# Fitting a nanobody to an archaeal ArsR-type domain

A phenylalanine sits among acidic neighbours on one helix of the target, an archaeal HTH arsR-type domain-containing protein. Further along the chain, two strands and their connecting loop are rich in lysine and arginine.

Target sequence: MAIIGSAKKELLEAIGREPSHGYELSERVGISKSSVYDHLGDLFESDLVKFKKRGRRKVYELTDKGEKLLEALE

Starting nanobody (VHH): QVQLVESGGGLVQAGGSLRLSCAASGRTDGVYLRGWFRQAPGKEREFVAAIKKITGATYYADSVKGRFTISRDNAKNTVYLQMNSLKPEDTAVYYCAAIDLSAGLSPGDDLFDYWGQGTQVTVSS

The predicted pose of the binder on its target:
């Protein structure tokens, strides 16, 4: 059932509440920026998150798959 | 920074094949998507193909599906584009590109963070 670590789950939850860039996610989840981007890489590879550019920053949001996974983990 | 260098372009007759290579160097650990674009004279640059680094998931423009294959060799930091059944309309400069998820600054509205210099592909009829 749990196919995702707690940090990745917390990131999915944070992104699901509000699309965010990596800097905001580091503060909201309480992990280093480098760890956020490592986890985002895995989430992106699994098609759980996507991004759009807003100005000069990448803003992350859940894919449909990411939303469904988060619902299943609640 | 990441540097991308294309190779393998050239002149080929219609129906022929070419294989393009894109070697990446520098700090590549944040690069999770690599792709190819092309631009013919007087036309807009268009997407050709992309591949995810870890999963290997691939994406193709409709105009090249079934004829082109993107692949990667993660050990060599190299992405390939095998182009088969080439047509004169495939004539263009082909650019490789990459998305770095850890890049905090990016120019303009471009989704891809790094671009190569391009390699010419010419398909004669």
């Amino acid at each position: 059932m749990a196919i995702i670590g707690s940090a990745k789950k917390e990131l999915l939850e944070a992104i699901g509440r509000e699309p965010s860039h990596g800097y905001e996610l580091s503060e909201r989840v309480g992990i280093s920026k480098s760890s956020v981007y490592d986890h985002l890489g895995d989430l992106f590879e699994s098609d759980l998150v996507k991004f759009k550019k807003r100005g000069r920053r990448k803003v992350y949001e859940l894919t449909d798959k990411g939303e469904k996974l988060l619902e299943a983990l609640e | 920074q990441v540097q991308l260098v294309e190779s393998g372009g050239g002149l080929v007759q219609a129906g022929g094949s070419l294989r393009l290579s894109c070697a990446a160097s520098g700090r590549t650990d944040g690069v999770y998507l690599r792709g190819w674009f092309r631009q013919a004279p007087g036309k807009e640059r268009e997407f050709v193909a992309a591949i995810k680094k870890i999963t290997g998931a691939t994406y193709y423009a409709d105009s090249v599906k079934g004829r082109f294959t993107i692949s990667r060799d993660n050990a060599k930091n190299t992405v390939y584009l095998q182009m088969n059944s080439l047509k004169p309309e495939d004539t263009a400069v082909y650019y490789c590109a990459a998305i770095d998820l850890s890049a905090g600054l990016s120019p303009g509205d471009d989704l891809f963070d790094y671009w190569g210099q391009g390699t010419q592909v010419t398909v004669s009829s």

All complexes here are modelled, and the binding outcomes are predicted from them rather than measured. Numbering runs sequentially along each chain, without an antibody scheme. Each variant is made from the incumbent, the best design so far, and compared with it.

## The binder's CDR loops

The binder is altered by L101A/L105Q in CDR3, and its predicted grip loosens. Both mutations remove hydrophobic surface, but neither this variant nor the starting design docks reliably, so contacts cannot explain the loss.

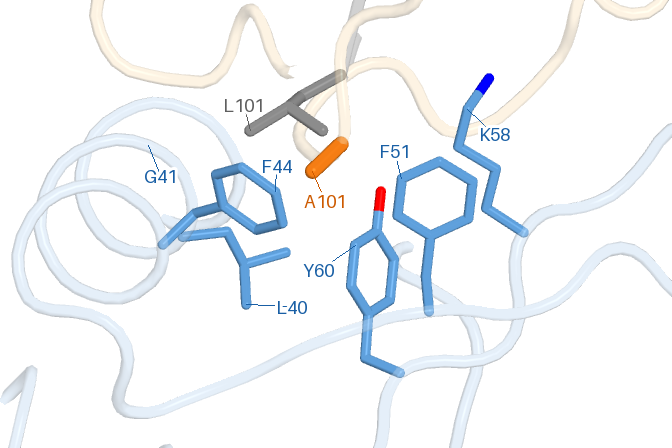
L101A near target L40, F44, F51 and Y60, with the old side chain gray, the new one orange and target residues blue. Here and below, any dashes link polar atoms that lie close in one sampled model; the text counts only contacts that most of the models share.

The T55Q variant is a weaker predicted binder than the incumbent. A longer polar side chain replaces a branched one in CDR2, and the binding mode remains unresolved.

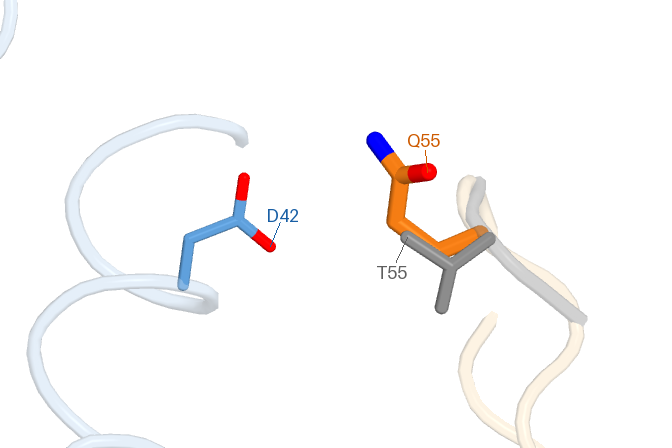
T55Q near target D42, with the old binder laid onto the new pose.

According to the model, Y32D/I99M likely diminishes binding. CDR1 trades a ring for an acid and CDR3 gains a more flexible side chain, but there is no dependable complex in which to interpret either.

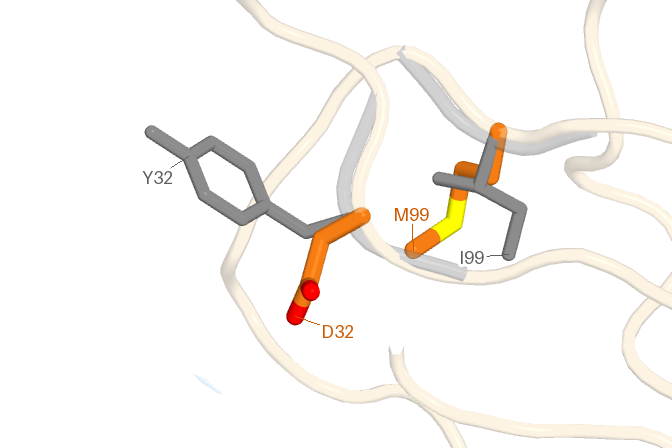
Y32D/I99M, with the old binder laid onto the new pose and no target residue close enough to draw.

With D113Q in place, predicted binding falls. CDR3 loses a negative charge, and the placement is still uncertain. The starting design remains the incumbent.

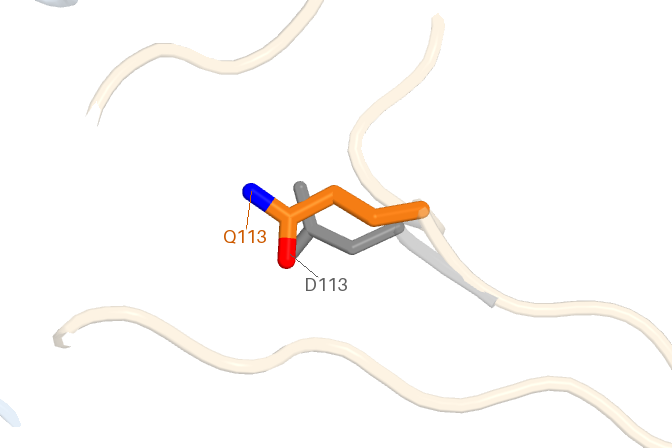
D113Q, with the old binder laid onto the new pose and no target residue within drawing range.

## The basic hairpin and the helix end

L105A alone tightens the predicted grip greatly and is carried forward. The nanobody now takes a defined position, with its A105 against target K53, R56 and R57 and a hydrogen bond joining the A105 and R56 backbones. A methyl group plausibly lets CDR3 approach this hairpin more easily than leucine does.

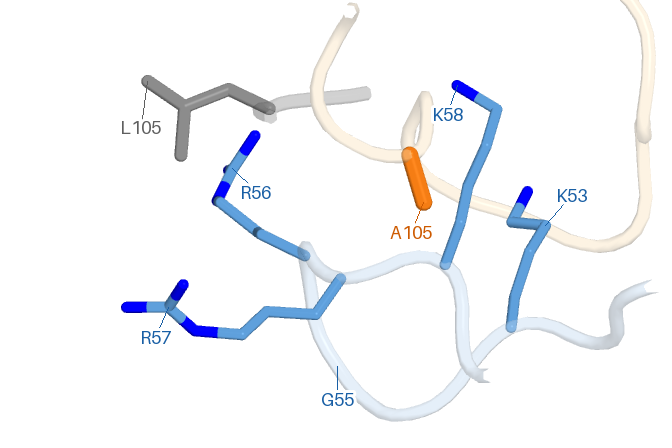
L105A beside target K53, R56 and R57, with the old binder laid onto the new pose.

Set against this incumbent, the I54H variant is a far weaker predicted binder. In CDR2, I54 rests against target E45 and hydrogen-bonds to it through the backbone. With histidine the docking becomes uncertain, perhaps because a polar ring cannot reproduce that close fit.

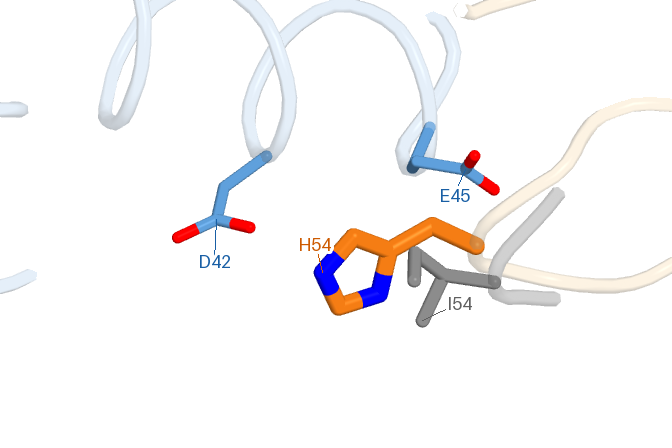
I54H near target D42 and E45, with the variant laid onto the earlier pose.

The model suggests that L111F has little effect on binding. Either side chain at this CDR3 position lies against target F51 and K53, so the strand surface appears to accept both hydrophobic shapes. Leucine is retained.

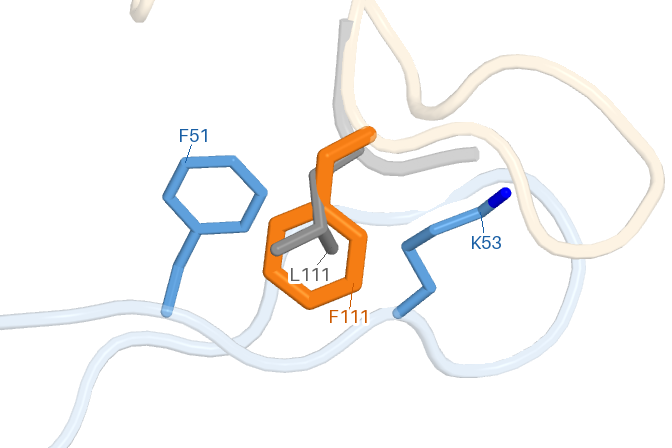
L111F beside target F51 and K53.

With A103W in CDR3, computed binding falls. The alanine's backbone hydrogen-bonds to target K58, whereas tryptophan lies against target H21, Y23, R56 and R57, and the nanobody shifts. New contacts form, including a salt bridge from binder K52 to target E45, but binder Y32, L33 and K52 each lose an interaction with target F44. Those losses may outweigh the gains.

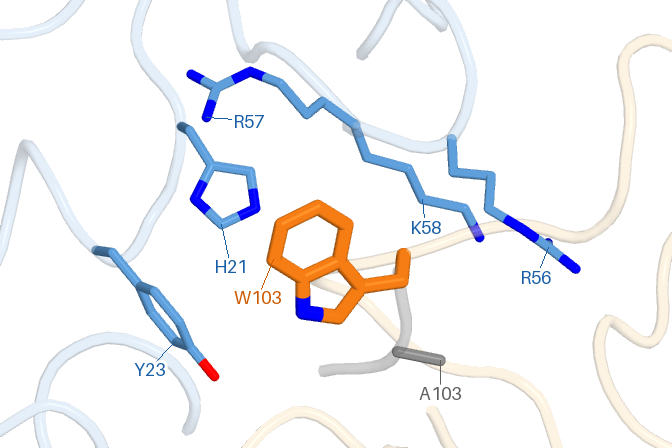
A103W among target H21, Y23, R56, R57 and K58.

The double mutation K52N/L111Q loosens the predicted grip severely. In the incumbent, K52 of CDR2 contacts target F44 and E45 and hydrogen-bonds to the F44 backbone, while L111 covers target F51 and K53. The variant has no reliable placement. Shortening the lysine, making position 111 polar, or both could be responsible.

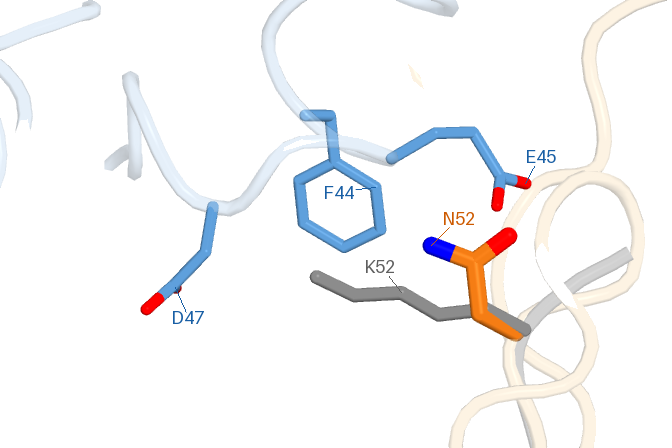
K52N near target F44, E45 and D47, with the variant laid onto the earlier pose.

## The helix face and the adjoining strands

The G30W variant is a stronger predicted binder and becomes the incumbent. Glycine at this CDR1 position makes no consistent contact, whereas tryptophan lies against target S34 and Y37 and hydrogen-bonds to D38. Binder L101 also reaches target L40. Indole offers both a broad face and an NH donor, which probably suits neighbouring aromatic and acidic residues.

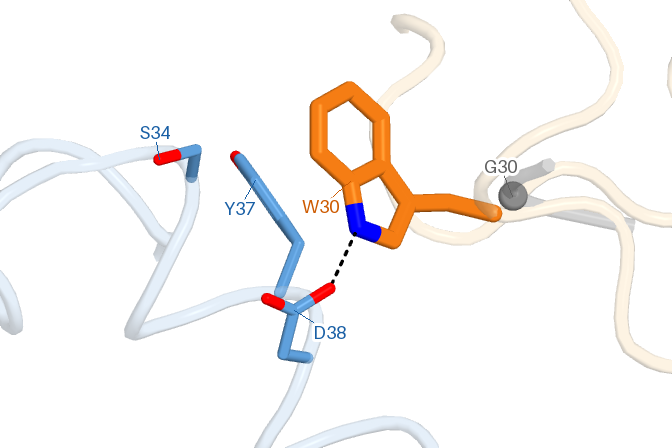
G30W beside target S34, Y37 and D38.

From what the model says, L101Y likely diminishes binding sharply. This CDR3 leucine nestles among target L40, F44, F51 and Y60, with a backbone hydrogen bond to Y60. Tyrosine leaves the complex poorly defined, suggesting that this hydrophobic patch cannot accommodate a longer, rigid side chain with a polar tip.

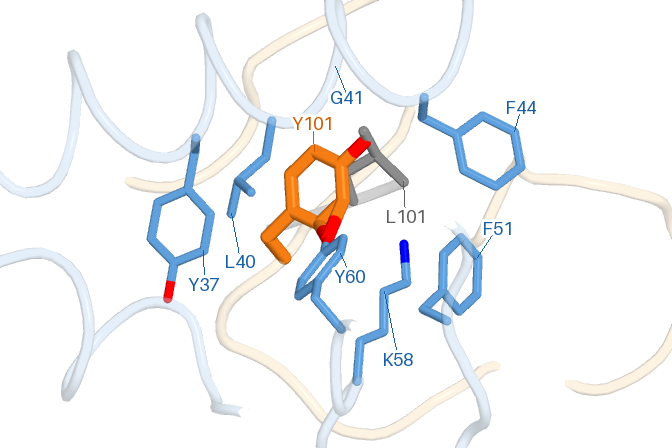
L101Y among target L40, F44, F51 and Y60.

With A105L/S106K in place, predicted binding falls. The restored leucine keeps the backbone bond to target R56 but contacts K58 instead of R57, and binder position 106 still bonds through its backbone to target K53. Elsewhere, binder G104 loses its bond to target K58, and binder D110 and L111 lose contact with target K53. Added bulk may unseat CDR3, consistent with L105A, although the new lysine could also be repelled by the basic hairpin.

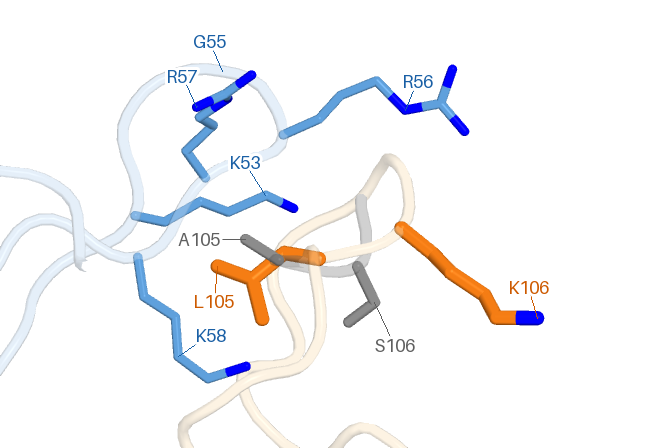
A105L/S106K beside target K53, R56, R57 and K58.

The binder is altered by Y32R, which tightens its predicted grip and is kept. Like tyrosine, the CDR1 arginine lies against target G41, F44 and E45, but it adds salt bridges to D42 and E45 and a hydrogen bond to the G41 backbone. Matching the helix's negative charge apparently outweighs a lost contact between binder L101 and target L40.

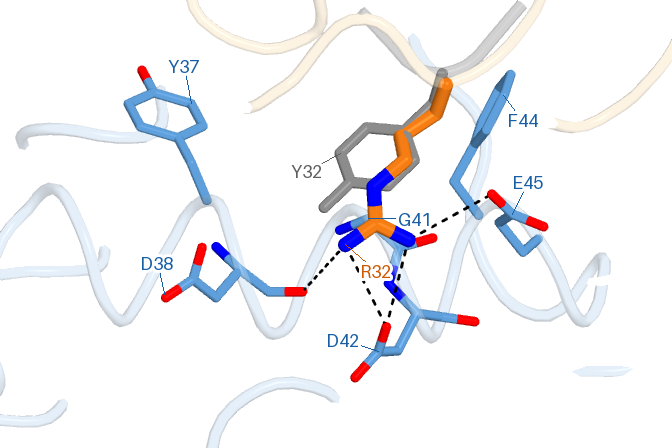
Y32R beside target G41, D42, F44 and E45.

## Around the aromatic patch

The G104H/D113T variant is a far weaker predicted binder than the incumbent. In CDR3, histidine keeps glycine's backbone bond to target K58 and adds a bond to the R56 backbone, while threonine replaces a salt bridge to K58 with a hydrogen bond. Binder A105 leaves target R57, and binder P107 replaces D110 in bonding to target K53. Lost charge pairing and a rearranged loop are both plausible causes.

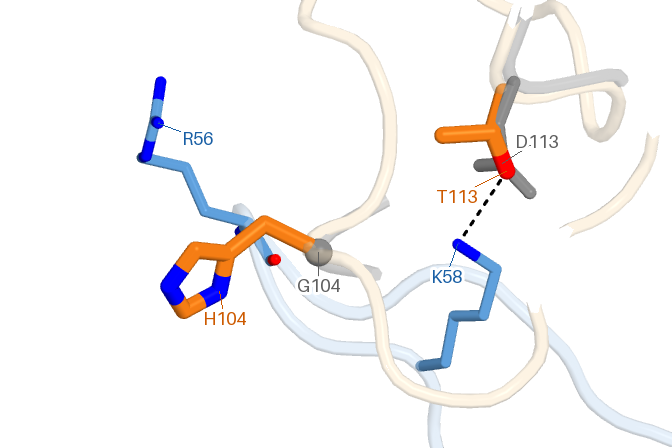
G104H/D113T near target R56 and K58.

The model indicates that S102L/D110W likely diminishes binding greatly. Beforehand, binder S102 touches target Y37 and the backbone of binder D110 bonds to target K53. Afterwards, no dependable complex emerges. Both mutations add hydrophobic bulk to CDR3, and one removes an acid near the basic hairpin, but their effects cannot be separated.

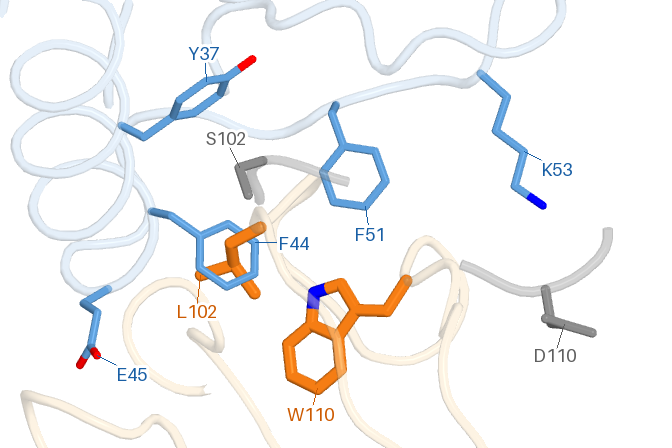
S102L/D110W near target Y37, F44, F51 and K53, with the variant laid onto the earlier pose.

With Y59K in CDR2, predicted binding stays level, and the incumbent stands. Tyrosine only grazes target D47, and lysine finds no lasting partner. Binder K52 loses its contacts with target F44, and the binder's own K53 loses a backbone bond to target E45, without evident cost.

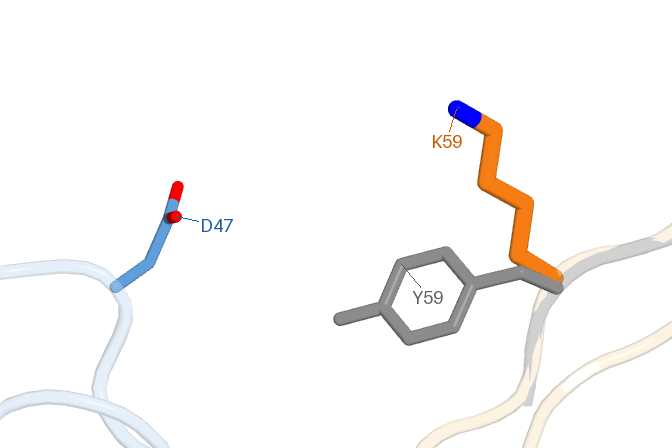
Y59K near target D47.

Altering CDR3 by S102E/G104A tightens the predicted grip, and both mutations are carried forward. Glutamate preserves serine's contact with target Y37 and reaches far enough to hydrogen-bond to Y23. Alanine gives up glycine's backbone bond to target K58 and only brushes R56 and K58. The new bond is an appealing explanation, but neither mutation is tested alone.

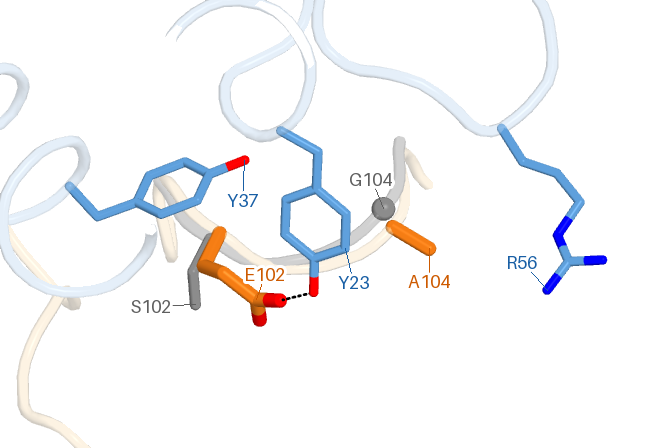
S102E/G104A beside target Y23, Y37 and R56.

The I99H variant is a weaker predicted binder than the incumbent. Isoleucine in CDR3 contacts target F51, while histidine touches F44 and K58 as well, and binder A105 also gains contact with target K58. However, binder L101 loses target F51, so the polar ring may disturb hydrophobic packing that matters more than the added contacts.

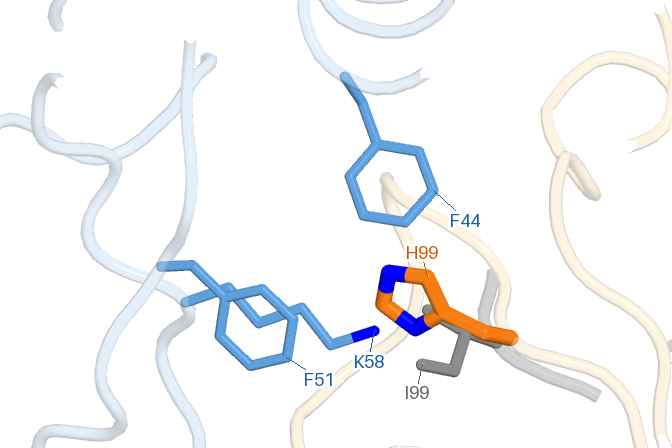
I99H beside target F44, F51 and K58.

## The whole interface

The best design carries G30W/Y32R/S102E/G104A/L105A. It is predicted to bind far better than the starting nanobody, through a confidently modelled interface.

Final sequence: QVQLVESGGGLVQAGGSLRLSCAASGRTDWVRLRGWFRQAPGKEREFVAAIKKITGATYYADSVKGRFTISRDNAKNTVYLQMNSLKPEDTAVYYCAAIDLEAAASPGDDLFDYWGQGTQVTVSS

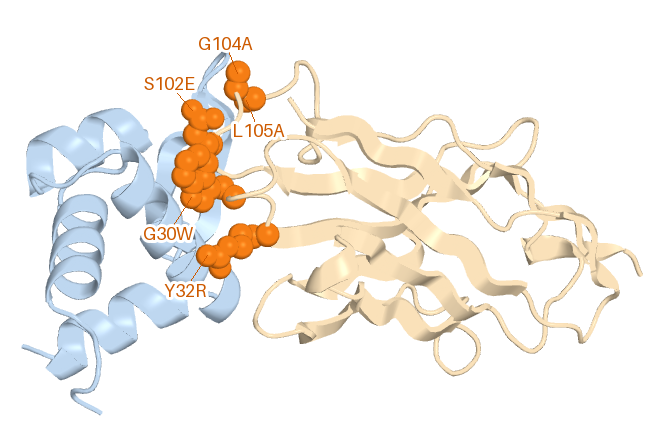
The final complex, with the target pale blue, the binder pale orange and side chains that differ from the start as orange spheres.

The predictions favor a binder that covers the target's aromatic patch of F44, F51 and Y60 with aliphatic side chains: L101, supported by L33, I99 and L111, the last replaceable by phenylalanine. Along the target's acidic helix, they favor tryptophan at binder position 30, arginine at 32 and isoleucine at 54, with binder K52 and T55 also meeting target E45.

At the basic hairpin, the favored binder has a small residue at 105 and bonds through its CDR3 backbone to target K53, R56 and K58, while binder D113 pairs with K58. Glutamate at binder position 102 and alanine at 104 are favored as a pair.

The predictions argue against tyrosine at binder position 101, histidine at 54 or 99, and tryptophan at 103. Less directly, paired mutations caution against bulk at 104 and 105 and against removing the acids of CDR3. On this target, extra contacts appear to help chiefly when they leave the packing on F44 and F51 intact.